The target was a DUF4304 domain-containing protein: MELNKTEEMAMKIIRELRGHMKNKIGSSEINNVVDDNNHRAFSINFQAYNYFCILLNYDRGRIGCSIQYGEKSFIGLENSQKWYEQADFDIFCKELQEQLELRIPDKFLEANGWK

The starting nanobody, numbered sequentially along its chain, was: QVQLQESGGGLVQAGGSLRLSCAASGYAVDIDGMGWYRQAPGKEREFVAAIMDDQIKLYADSVKGRFTISRDNAKNTVYLQMNSLKPEDTAVYYCAAVFRGTEGYEPYWGQGTQVTVSS

Computed backbone of the complex, before any changes:
Amino acid sequence: MELNKTEEMAMKIIRELRGHMKNKIGSSEINNVVDDNNHRAFSINFQAYNYFCILLNYDRGRIGCSIQYGEKSFIGLENSQKWYEQADFDIFCKELQEQLELRIPDKFLEANGWK
Amino acid sequence: QVQLQESGGGLVQAGGSLRLSCAASGYAVDIDGMGWYRQAPGKEREFVAAIMDDQIKLYADSVKGRFTISRDNAKNTVYLQMNSLKPEDTAVYYCAAVFRGTEGYEPYWGQGTQVTVSS
């Protein structure tokens, strides 16, 4: 199985997310891959906290996350709109977890052992 | 070394479904990923679907929404559920297993299983 360089980048990002979030992140799917000399883009869809569907987008150096909320509603996560080369994945993942947990009932988090 | 055994191929009418299985055996190291490629007569082998780290799925655009890859957590078996089959899905389907080597991923290939979709 051969992965192009953009798919390898997506795999690296997913593995970083899973290393930080552990059991808070479910199955993920890499989509919409563009692997050109001057244009790399992809999307990652994943379940978070058994509660949200998250769309992570990378496009030409920018990384962003949004929560799919109801029927085609999205909530942008403020700290996820930074350039990829400027991102610190430790900080990014901590901020992502914080933002998601603010939107999840405390009793749900407690029931799953996340609080 | 890894041995891959595919099964589940066959003849099916357009709109039908098939489920391919690939069992990995004989390995002493962890497999980083498993997936499926296909090759139609006169065409290049093309990627179909893969599952990496048991939870990261990739699909070719041509099969997304119709095919589902999954892995049995208790076994070294990967499945490809193929729904809404079309004549253009006719091909030999190859299972692939990937190990993380010292310098990159090193694939092993199965022997292939024929899938034929009649119009």

All structures and binding outcomes here were computed by a structure prediction model, and none was measured experimentally.

The first candidate carried M52->D + D53->W + Q55->L + I56->Y, all in the binder's CDR2. M52 had rested against target M1 and M11, D53 had salt-bridged target R15, Q55 had hydrogen-bonded to target R18 and S28, and I56 had nestled among target M11, I14, R18 and I30. The candidate was predicted to bind far more weakly. It could not be placed reliably, perhaps because it removed a salt bridge and disturbed hydrophobic packing together.

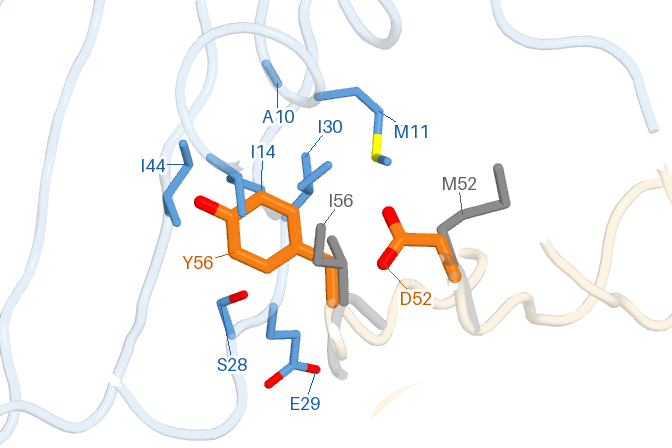
I56->Y and M52->D laid onto the earlier pose near target M11, I14 and I30, with old side chains gray, new ones orange and target residues blue. These views use one predicted model apiece and draw its polar contacts as dashes; the description keeps to bonds found in a majority of the models.

K57->D + Y59->H came next. Binder K57 had paired its backbone with target strand residues S28 and I30, while Y59 lay against target E29. This candidate underperformed badly in silico and had no dependable pose. An aspartate so near the acidic E29 may have been repelled.

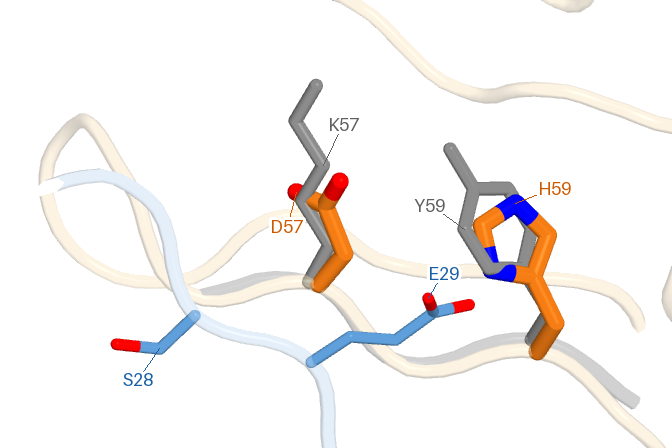
K57->D and Y59->H beside target S28 and E29.

M52->V + Q55->N shortened two binder side chains, the first lying on target M1 and M11 and the second on target R18. The pair was expected to reduce affinity. Its placement was uncertain, so loss of reach was only a plausible explanation.

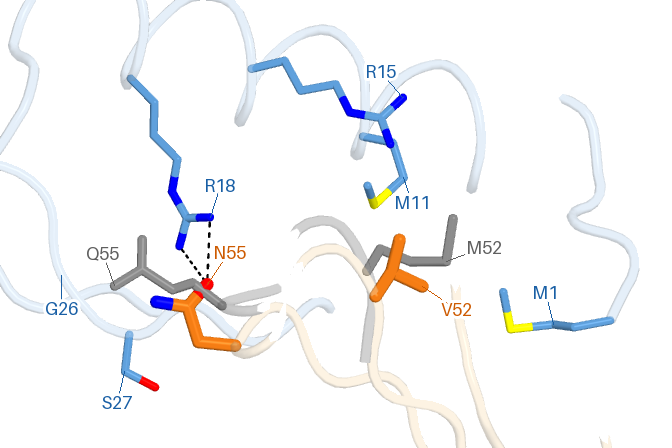
Q55->N and M52->V near target M1, M11 and R18.

K57->R + P107->D changed the binder lysine paired with the target strand and a CDR3 proline that grazed target M1. Predicted to bind more tightly, this candidate became the working design. R57 kept the backbone bonds to target S28 and I30, and D107 hydrogen-bonded to the backbone of M1. That new bond offered a likely reason, although neither swap was tested alone.

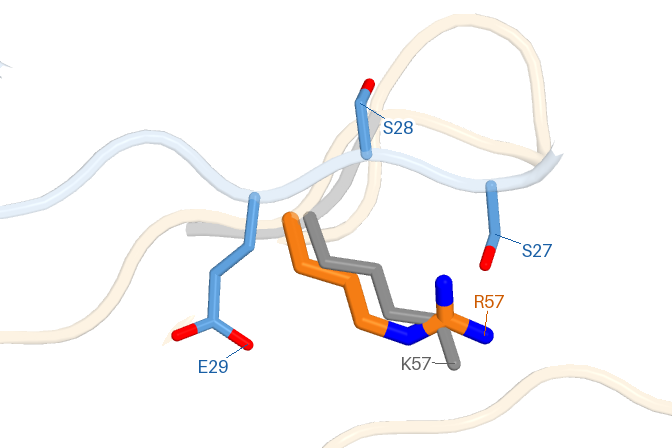
K57->R alongside target S27, S28 and E29.

On that background, D53->Y + A96->W replaced the aspartate bridging to target R15 and a CDR3 alanine at the fringe of target M1. The prediction was that this would be severely damaging. No trustworthy pose emerged; the lost charge pair, crowding by the tryptophan, or both could have been responsible.

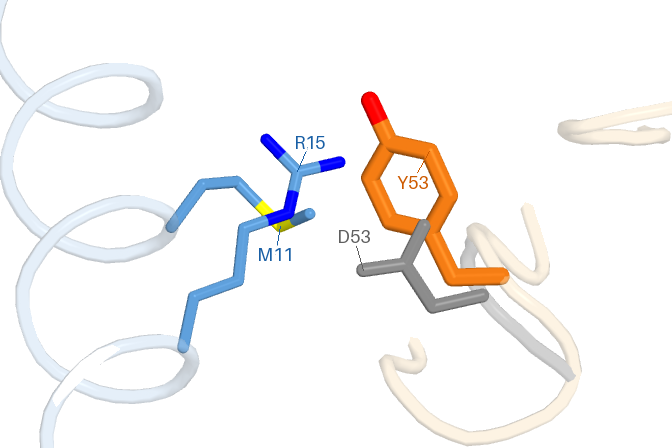
D53->Y laid onto the earlier pose beside target M11 and R15.

In M52->F + Y59->R, the outgoing methionine had by now been packing only on target M11, and the tyrosine on target E29. The candidate outperformed the working design in silico, and both swaps were carried forward. F52 spanned target M1 and M11, while R59 formed a salt bridge with E29. Binder D32 also gained a bridge to target R15, though framework Y37 and K64 lost hydrogen bonds. An aromatic ring suits methionine neighbors and arginine complements glutamate, so either swap could have helped.

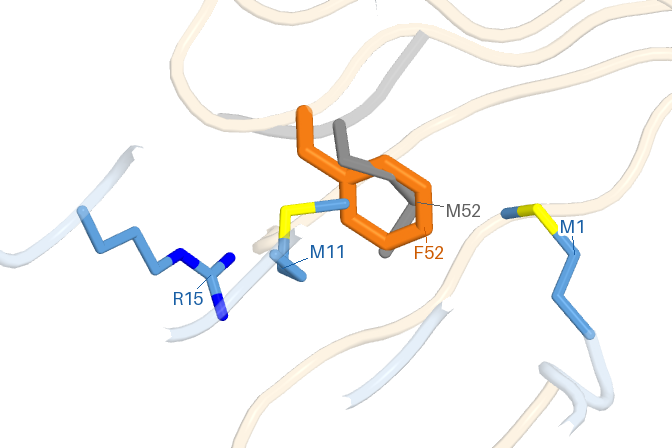
M52->F among target M1, M11 and R15.

G33->Y + R59->Y altered a CDR1 glycine that skimmed target M1 and the arginine paired with target E29. Binding was predicted to be weaker. Y33 packed against M1 and hydrogen-bonded to its backbone, but binder V98 lost its hold on that methionine, and Y59 merely leaned on E29. The added contacts apparently did not repay the losses, which included the salt bridge.

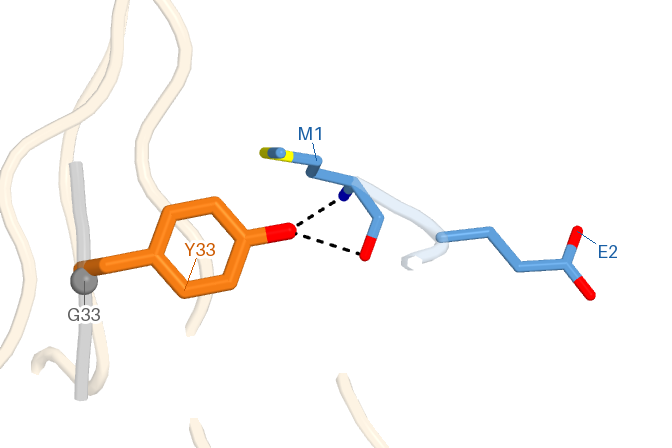
G33->Y next to target M1 and E2.

I56->T + R59->Y combined the same change opposite target E29 with a swap of the isoleucine seated among target M11, I14, R18 and I30. This was expected to reduce affinity sharply. T56 still reached M11 and I30 and hydrogen-bonded to target S28, but it let go of I14 and R18, and binder Q55 lost its bonds to S28. A smaller, more polar residue probably filled this greasy site poorly, compounding the loss of the E29 bridge.

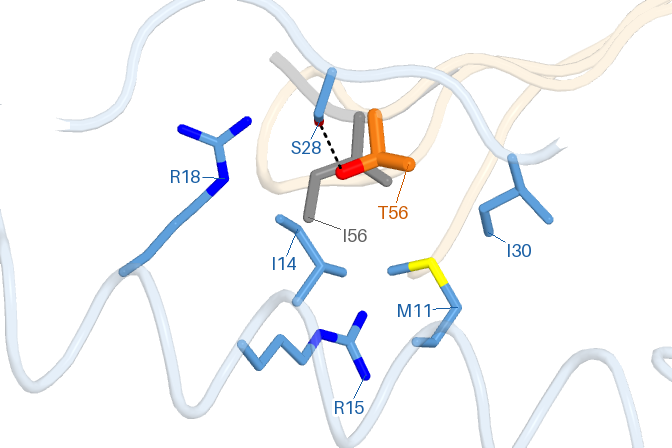
I56->T amid target M11, I14, S28 and I30.

Another candidate made four CDR2 swaps, A50->E + D53->E + Q55->N + I56->Q. A50 had only brushed target M1, whereas the others had engaged target R15, the strand around S28 and the hydrophobic patch around I14, respectively. It underperformed by a wide margin in silico. The nanobody docked differently, with E50 taking over R15, Q56 moving to target G26 and S27, and E53 and N55 holding no lasting contact. Making position 56 polar may have helped unseat the original arrangement.

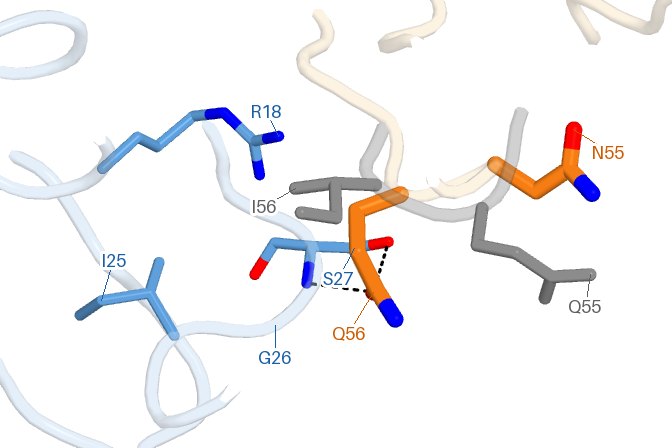
I56->Q and Q55->N near target R18, G26 and S27, with the old binder laid onto the new pose.

D32->L + V98->Y exchanged the CDR1 partner of target R15 and a CDR3 valine resting on target M1. These swaps were predicted to be damaging. Y98 still met M1, but L32 made no consistent contact and binder L58 slipped off target E7. Depriving R15 of one of its aspartates seemed the simplest explanation.

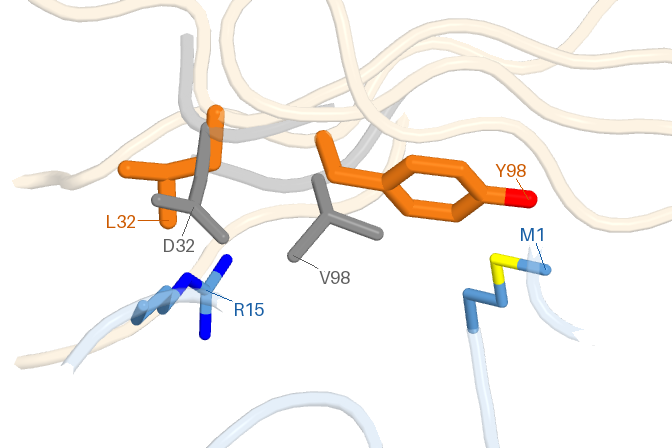
V98->Y and D32->L with target M1 and R15.

G35->A + I56->L involved a CDR1 glycine marginally in touch with target M1 and the isoleucine in the hydrophobic patch. The pair was predicted to be tolerated, with essentially no change, and the working design was retained. A35 had no persistent target contact, while L56 kept target M11, I14 and I30 and traded R18 for S28. Leucine presumably served because it matches isoleucine in size and hydrophobicity.

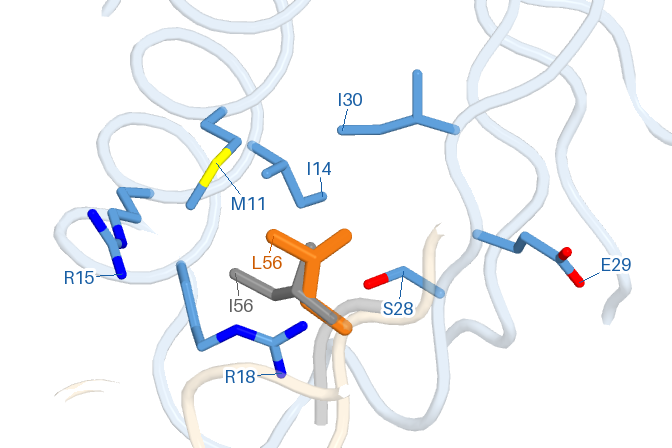
I56->L surrounded by target M11, I14, S28 and I30.

I56->W + A97->W put tryptophans at that same site and at a CDR3 position that had scarcely reached target M1. Much weaker binding was predicted, and the complex could not be modelled with confidence. The space between the target's helix and strand may have been too small for an indole, though W97 could also have disturbed the binder.

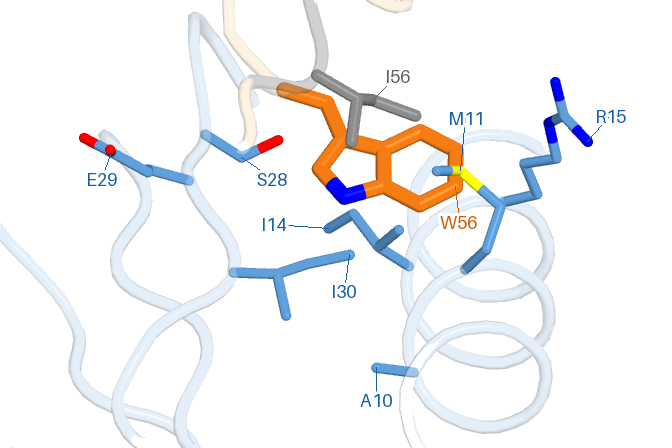
I56->W laid onto the earlier pose near target M11, I14 and I30.

D53->L + A96->T revisited the aspartate paired with target R15 and the alanine bordering target M1. A large drop in affinity was expected. T96 packed against M1, but L53 hardly met R15, and binder Q55 lost a hydrogen bond to target S28. Leucine resembles aspartate in shape but has no charge, which pointed to the missing salt bridge as the likely cost.

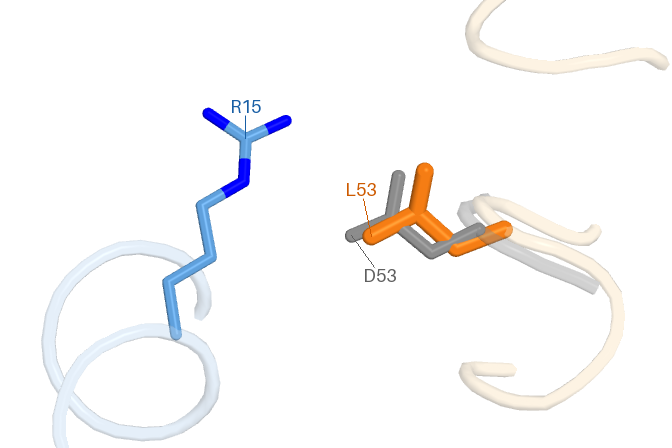
D53->L opposite target R15.

With Q55->E + L58->W, the old glutamine had lain along target R18 and bonded to S27 and S28, and the leucine had covered target E7 and I30. The candidate underperformed in silico. E55 kept much the same partners, and W58 added target M11, so the contacts did not explain the result.

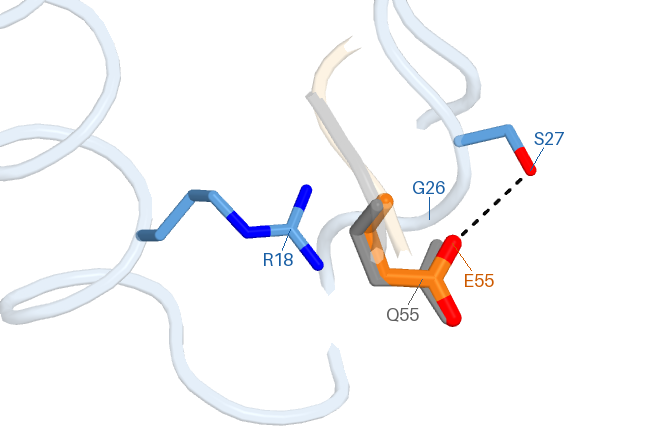
Q55->E beside target R18, G26 and S27.

F52->M + D107->W replaced the ring spanning target M1 and M11 and the aspartate bonded to the M1 backbone. This combination was predicted to be strongly damaging. M52 reached only M11, and W107 just glanced off target E2. The binder also lost the D32 bridge to target R15 and the V98 contact with M1, though Y105 gained a hydrogen bond to R15. A looser grip on the target's N-terminus probably contributed.

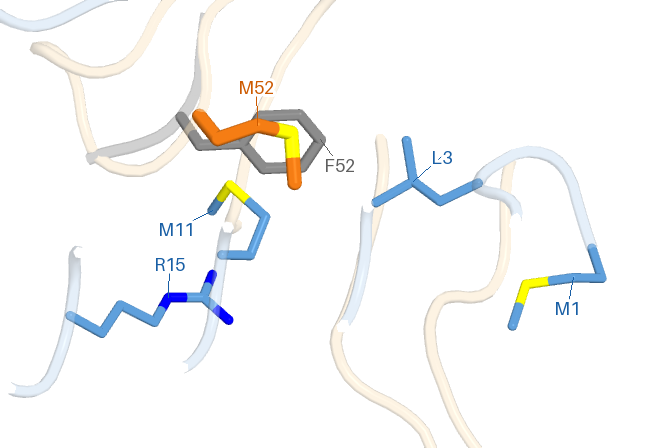
F52->M near target M1, L3, M11 and R15.

M34->E + Q55->Y + L58->I + Y105->N drew on all three CDRs. Binder M34 had been peripheral to target M1, Q55 had engaged target R18, S27 and S28, L58 had sat on target E7 and I30, and Y105 had lacked a stable partner. The set was expected to enhance affinity and became the working design. Y55 packed against target I14 and R18 while preserving the backbone pairing with S28. I58 touched only I30, and E34 and N105 made little or no contact. Binder R57 and K64 gained hydrogen bonds to target S27 and N31, respectively, while I56 released R18. The tyrosine's broader coverage of the helix was a plausible cause, but it could not be separated from the other swaps.

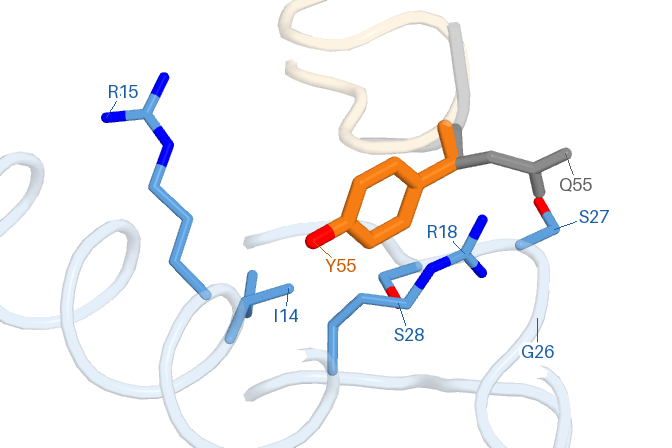
Q55->Y with target I14, R18 and S28.

That candidate was the best overall and far outperformed the start in silico. It carried M34->E + M52->F + Q55->Y + K57->R + L58->I + Y59->R + Y105->N + P107->D, and its interface was modelled with confidence.

Its sequence was: QVQLQESGGGLVQAGGSLRLSCAASGYAVDIDGEGWYRQAPGKEREFVAAIFDDYIRIRADSVKGRFTISRDNAKNTVYLQMNSLKPEDTAVYYCAAVFRGTEGNEDYWGQGTQVTVSS

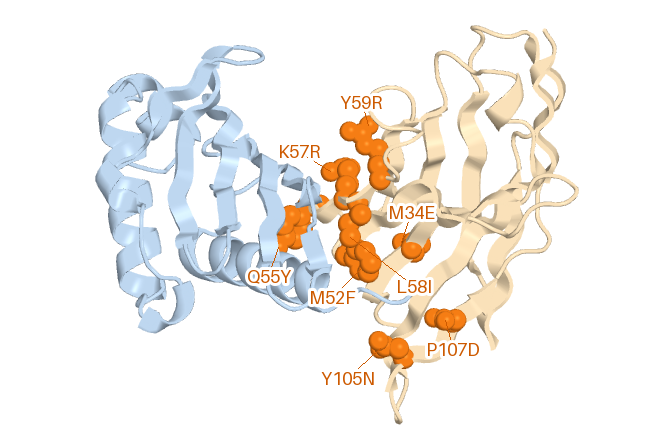
The whole final complex, with the target pale blue, the binder pale orange and side chains that differ from the start as orange spheres.

The predictions favored a binder whose CDR2 paired with target S28 and I30 through the backbone at positions 55 and 57, while covering the neighboring helix with hydrophobic side chains. The preferred combination had phenylalanine at 52 against target L3 and M11, tyrosine at 55 against I14 and R18, isoleucine or leucine at 56 among M11, I14 and I30, and a similar aliphatic residue at 58. Around that core they favored complementary charges, with binder aspartates at 32 and 53 for target R15 and arginine at 59 for target E29, which binder R57 also touched. Binder Y37, V98 and D107 held target M1, and K64 reached target N31.

Because swaps always came in groups, the things to avoid were inferences too. The predictions disfavored candidates that replaced either aspartate facing R15, made position 56 polar or aromatic, shrank position 52, put an acid at 57, or introduced bulky aromatics at 33, 58, 96 to 98 or 107.